How can a nanobody grip a surface that mixes greasy side chains with polar and charged ones? Covering nonpolar groups is usually favorable, but a polar group cut off from water needs a new partner. The target posing this problem is a bacterial protein of the PD-(D/E)XK nuclease family.

Target sequence: MDRVIKTHFDGFRAKSLLPAELNKTEFDGINLFADQGQLEKWRNWRTGLEYRDGDGSILSGAIDDLLVKDGKYIPFDYKTKGSVTTEADAVKYYQNQLDCYTLLLHENKMPIAGYAFLLYYSPKSVGEQGNVLFELQAVKISTDPERARTTLRKAAALLRGPLPATNGSCEYCAWLGKHQGSK

Starting nanobody: QVQLQESGGGSVQAGGSLTLSCAASGYDISFYSMGWFRQAPGKENEGVAAILGSGGKATYADSVKGRFTISRDNAKDTVYLRMNSLKPEDTAIYYCASLAPGTLNFNNVLYWGQGTQVTVSS

Predicted starting complex, target first:
Amino acid sequence: MDRVIKTHFDGFRAKSLLPAELNKTEFDGINLFADQGQLEKWRNWRTGLEYRDGDGSILSGAIDDLLVKDGKYIPFDYKTKGSVTTEADAVKYYQNQLDCYTLLLHENKMPIAGYAFLLYYSPKSVGEQGNVLFELQAVKISTDPERARTTLRKAAALLRGPLPATNGSCEYCAWLGKHQGSK
Amino acid sequence: QVQLQESGGGSVQAGGSLTLSCAASGYDISFYSMGWFRQAPGKENEGVAAILGSGGKATYADSVKGRFTISRDNAKDTVYLRMNSLKPEDTAIYYCASLAPGTLNFNNVLYWGQGTQVTVSS
């Protein structure tokens, strides 16, 4: 699924066009990032975007895609899991990831637009021949690279200091609690 | 510290050729689009040519299409501008520039070179 979606957008990238499903007002003046060769490097975790913070911490990540508007860069991430989502749930689950992508762009001297798009593919119906019709939902999420920098520095401090009390409502905190007895 | 240093400028008669080189240090140029700009006496700075970081596509100003060729050697951190069929109007200071990744327009210059003089005499 993910490879099929990437191939779809890469075909339109080669033509300097947006696919028709993005022909909406919110995408006015938006283009796909034009450098396919560079994007392929950034899609690979070994060659992806990297940031070295002043405290020696390293953030790295592989992106799905990138949009450009007025010389500013917009993270563009495909979601291939088939549940309809709300904007609130998208923010809840993906805010940190998109802020991290934005920090990676910002620190690599790529002017950021201050928001990202998630593109959700949700099953809508099954046809008589078993083909699945997908509904597409684009979710615009405000981003902040400084929020990601703060999170990175907090994580580094946790690795160097005592573990905080666990919080049962936080999946990271729950994971950390299960692993605090091992190095 | 990012540095861009041009070379290969000089004087040439109309119809002649020159190749400019731009050596980069302090960063990996394969990450960035690269461009050449020029400023003729009494005129504003103009974009001449730009090339993607991967080298896959290039664009040119209308005034130089068919005469100038931009290229890059990412292994040597070097960008070139081959200038053929030079005209007196091509007389200018030529600047190498690092551009935002994935762009072929002349906006969003991140780093500028020092400049090299090209003079084309009649």

Both the complexes and the binding outcomes described here come from computation, not experiment. Residues are numbered sequentially along each chain, without an antibody numbering scheme. Every change is in the binder, and each mutant is compared with the parent, the best design so far.

## Mutant 1: position 31

Problem: Binder F31, in CDR1, rests against target W42, L49 and N108. What does F to M at position 31 do?

Solution: It is predicted to improve binding, and the mutant becomes the parent. M31 keeps target W42 and N108, loses L49 and reaches Q38. A flexible nonpolar chain probably follows this surface better than a rigid ring.

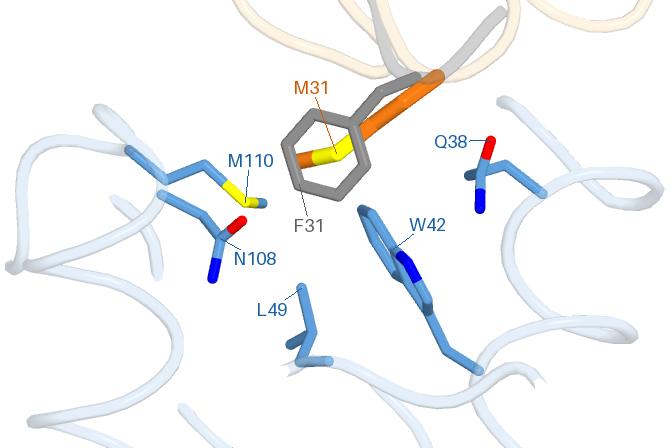
F to M at position 31 near target Q38, W42, L49 and N108, with the old side chain gray, the new one orange and target residues blue. These views use one predicted model apiece and draw its polar contacts as dashes; the description keeps to bonds found in a majority of the models.

## Mutant 2: position 52

Problem: Binder L52, in CDR2, lies against target D35. How does L to F at position 52 fare?

Solution: Predicted binding improves, so F52 is carried forward. The ring touches target A34 as well as D35, suggesting that its broad face covers more of this loop.

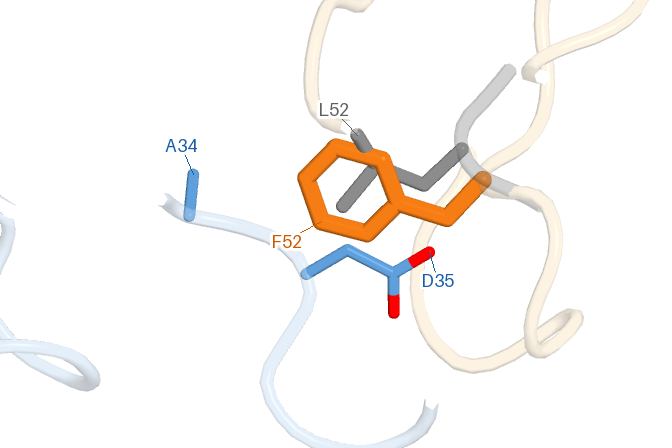
L to F at position 52, with target A34 and D35.

## Mutant 3: position 101

Problem: Binder P101, in CDR3, contacts target F33 and M110, and its backbone hydrogen-bonds to target Y73. What follows from P to V at position 101?

Solution: The change is predicted to impair binding greatly, and the parent stays. The nanobody shifts: V101 meets target V68 instead, binder Y27 reaches target K109, and binder A100 lies against target G71 and Y73. Proline restricts the backbone, so removing it may loosen the shape that presents the original contacts.

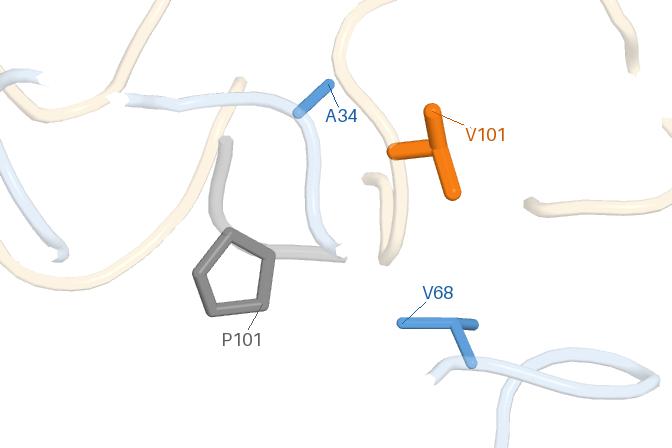
P to V at position 101 near target A34 and V68, with the old binder laid onto the new pose.

## Mutant 4: position 54

Problem: Binder S54, in CDR2, hydrogen-bonds to target D35 through both backbone and side chain, and touches target G37. What is the effect of S to D at position 54?

Solution: Predicted binding is severely impaired, and the change is dropped. The mutant cannot be placed reliably on the target. The likely cause is that a hydroxyl donating a hydrogen bond to D35 gives way to a carboxylate that repels it.

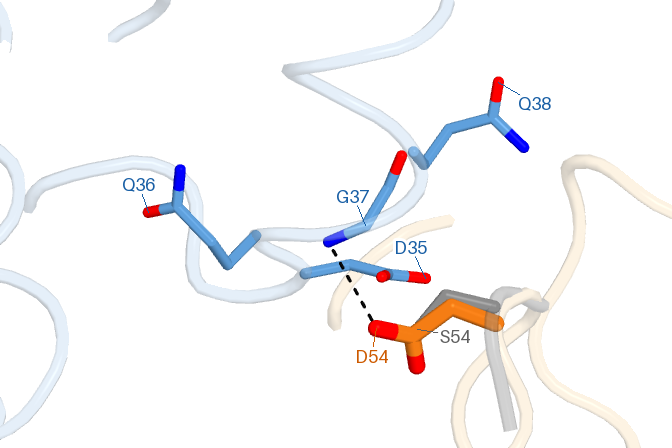
S to D at position 54, with target D35, Q36, G37 and Q38.

## Mutant 5: positions 53 and 54

Problem: The backbone of binder G53 also hydrogen-bonds to target D35, beside the bonds from S54. What happens with G to S at position 53 plus S to D at position 54?

Solution: The pair is predicted to impair binding sharply, and neither is kept. S53 retains the backbone bond and adds hydrogen bonds to target D35 and Q38, but D54 puts its negative charge near D35. Repulsion plausibly outweighs the new bonds; serine's own effect is not isolated.

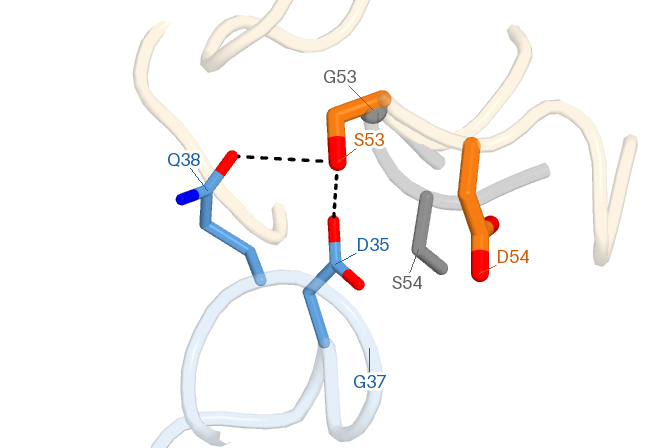
G to S at position 53 and S to D at position 54, with target D35, G37 and Q38.

## Mutant 6: positions 54 and 111

Problem: Binder S54 bonds to target D35, while binder Y111, in CDR3, hydrogen-bonds to target K109. What comes of S to P at position 54 with Y to D at position 111?

Solution: A large impairment of binding is predicted, leaving the parent in place. No trustworthy arrangement of the complex emerges. Proline has neither a hydroxyl nor a backbone NH to offer D35, and the shorter aspartate may not reach K109. Either change could be responsible.

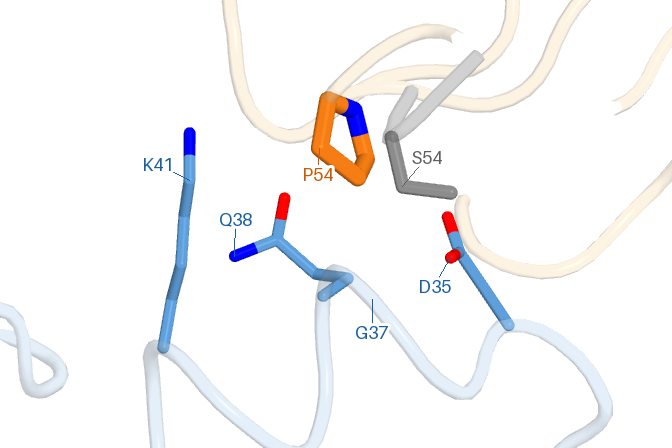
S to P at position 54, with target D35, G37, Q38 and K41.

## Mutant 7: positions 30 and 52

Problem: Binder S30, in CDR1, grazes target Q38, and binder F52 covers target A34 and D35. How does S to R at position 30 with F to Y at position 52 compare?

Solution: Together they are predicted to impair binding, and both are discarded. R30 still only brushes Q38, and Y52 has the same partners as F52. The contacts neither explain the loss nor show which change causes it.

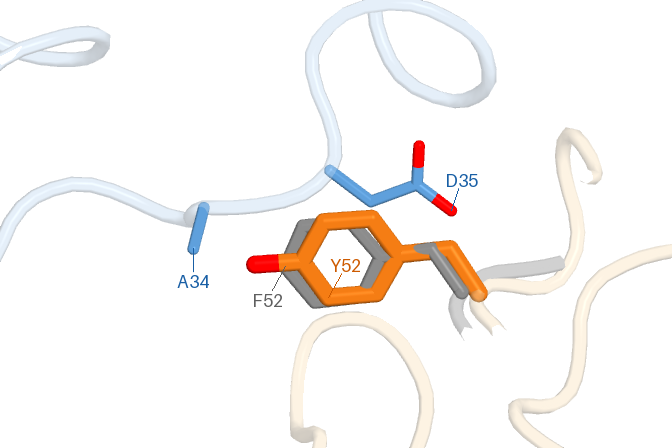
F to Y at position 52, with target A34 and D35.

## Mutant 8: position 102

Problem: Binder G102, in CDR3, lightly touches target F33, A34 and D35. What does G to L at position 102 bring?

Solution: It is predicted to impair binding heavily, so glycine stays. The model finds no dependable binding position. Leucine may be too bulky for this close approach, or the loop may need a backbone shape that glycine adopts more easily.

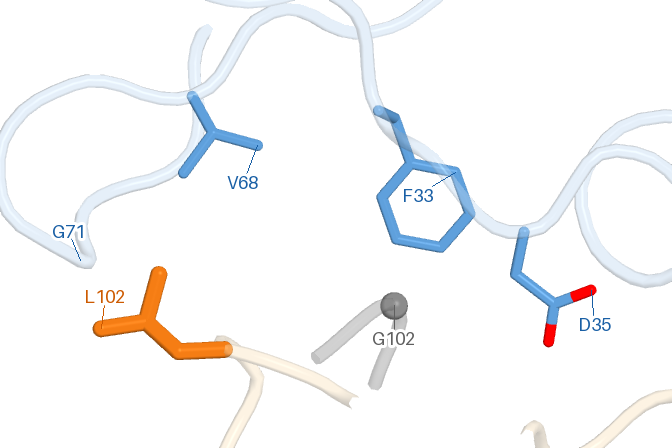
G to L at position 102 near target F33, D35, V68 and G71, with the mutant laid onto the parent's pose.

## Mutant 9: position 32

Problem: Binder Y32, in CDR1, hydrogen-bonds to the backbone of target N108. What results from Y to N at position 32?

Solution: Predicted binding is essentially unchanged, and the parent is retained. N32 makes no lasting contact with the target, which suggests that the tyrosine's bond contributes little overall.

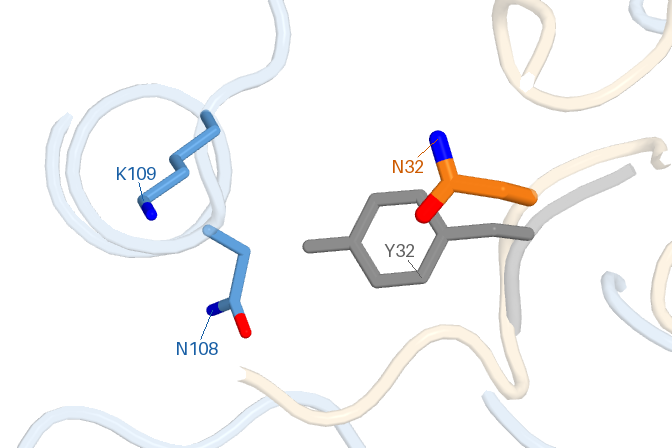
Y to N at position 32, with target N108 and K109.

## Mutant 10: position 32

Problem: Starting again from binder Y32, bonded to the backbone of target N108, what does Y to E at position 32 do?

Solution: This change is predicted to impair binding and is not adopted. E32 has no consistent target partner, but neither did asparagine, so the lost bond is an insufficient explanation. An unpaired charge near the interface may be the extra cost.

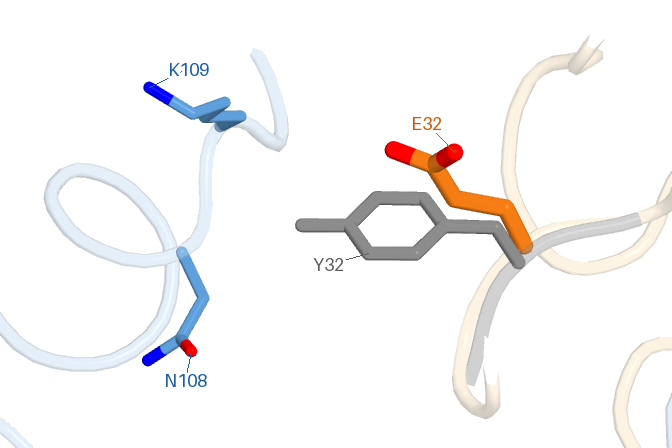
Y to E at position 32, with target N108 and K109.

## Mutant 11: position 52

Problem: Binder F52 sits against target A34 and D35. How does F to R at position 52 turn out?

Solution: Predicted binding is strongly impaired, and F52 remains. The mutant has no credible placement. Although arginine could in principle pair with D35, the spot seems to favor nonpolar packing over an opposite charge.

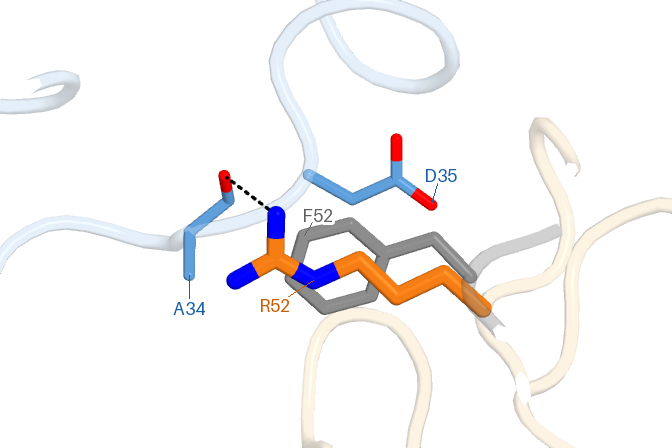
F to R at position 52, with target A34 and D35.

## Mutant 12: position 31

Problem: In the current parent, binder M31 contacts target W42 and N108. What is the effect of M to L at position 31?

Solution: Leucine is predicted to impair binding, so methionine stays. L31 keeps only W42, although the backbone of binder S30 gains a hydrogen bond to target Q38. Since phenylalanine also trails methionine, a slender, unbranched shape appears to matter beyond greasiness.

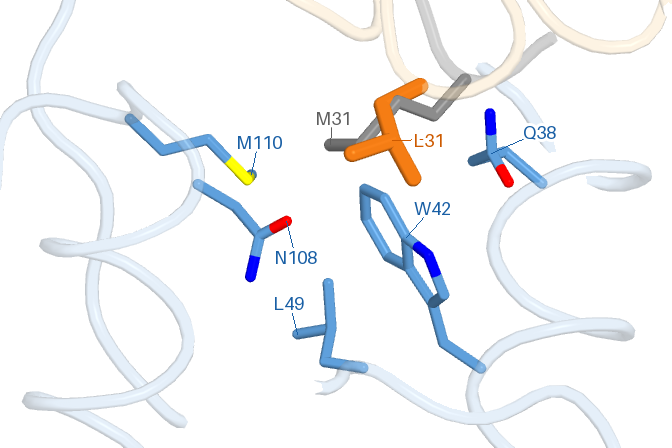
M to L at position 31, with target Q38, W42, L49, N108 and M110.

## Mutant 13: position 30

Problem: Binder S30 makes only glancing contact with target Q38. What follows from S to G at position 30?

Solution: Binding is predicted to stay about level, and the parent stands. G30 skims Q38 just as serine did, so the hydroxyl probably does little here.

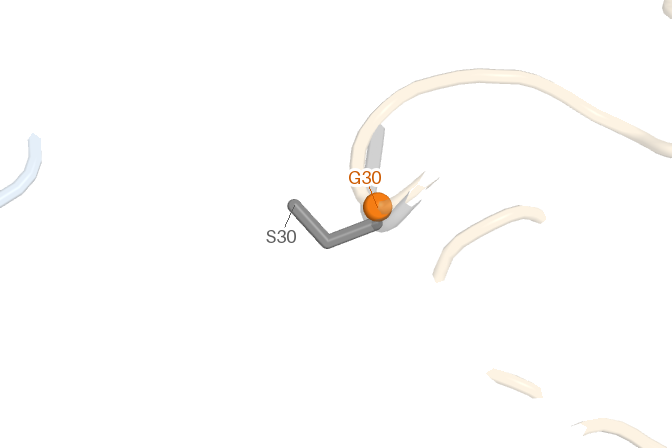
S to G at position 30, with no target residue close enough to be drawn.

## Mutant 14: positions 100 and 101

Problem: Binder A100, in CDR3, brushes target Y73, while binder P101 contacts target F33 and M110 and bonds to Y73. What happens with A to P at position 100 plus P to V at position 101?

Solution: The pair is predicted to improve binding and becomes the parent. P100 only grazes Y73, whereas V101 keeps all the old contacts and adds target W42. The same valine fared badly alone in mutant 3, so P100 may restore the stiffness needed to seat it. P100 is not tested by itself.

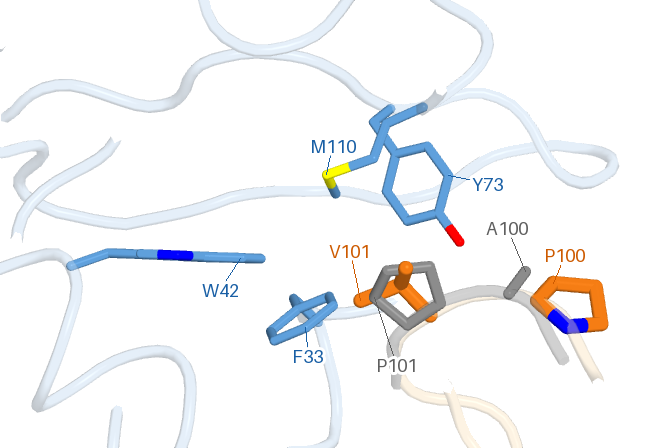
A to P at position 100 and P to V at position 101, with target F33, W42, Y73 and M110.

## Mutant 15: position 52

Problem: Binder F52 still lies against target A34 and D35. What does F to E at position 52 do?

Solution: It is predicted to impair binding drastically and is rejected. The complex cannot be modelled with confidence. Glutamate probably sacrifices the ring's packing while bringing a like charge toward D35.

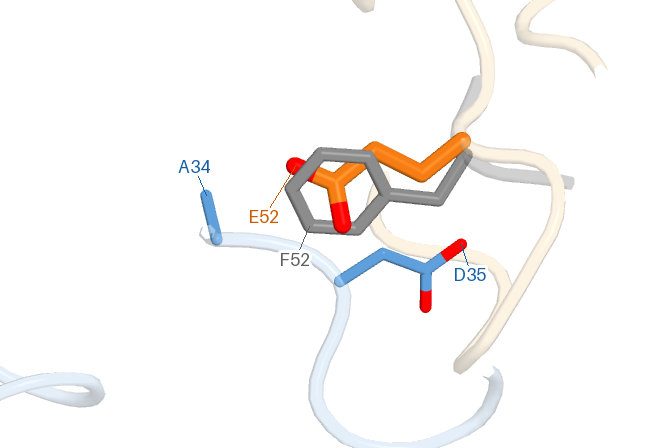
F to E at position 52 near target A34 and D35, with the mutant laid onto the parent's pose.

## The resulting design

The best design is mutant 14, carrying M31, F52, P100 and V101. It is predicted to bind far better than the starting nanobody, with moderate confidence in the modelled interface.

Final sequence: QVQLQESGGGSVQAGGSLTLSCAASGYDISMYSMGWFRQAPGKENEGVAAIFGSGGKATYADSVKGRFTISRDNAKDTVYLRMNSLKPEDTAIYYCASLPVGTLNFNNVLYWGQGTQVTVSS

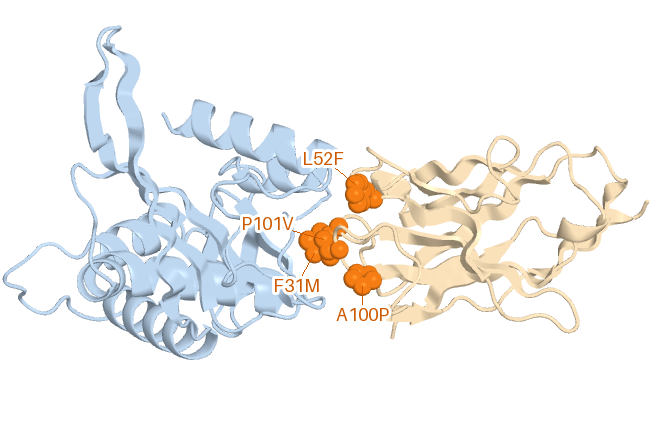
The whole final complex, with the target pale blue, the binder pale orange and side chains that differ from the start as orange spheres.

The predictions favor a binder that combines hydrogen bonds to target D35 with fitted nonpolar contacts around it. Binder G53 and S54 supply the bonds, and phenylalanine at position 52 covers target A34 and D35. Flexible methionine at position 31 suits target Q38 and W42. Valine at position 101 meets target F33, W42 and M110 and bonds through its backbone to Y73, but is favored only with proline at position 100.

Binder positions 30 and 32 tolerate glycine and asparagine, respectively. The predictions argue against either charge at position 52, an acid at position 54 or 32, leucine in place of G102, and leaving positions 100 and 101 without a proline.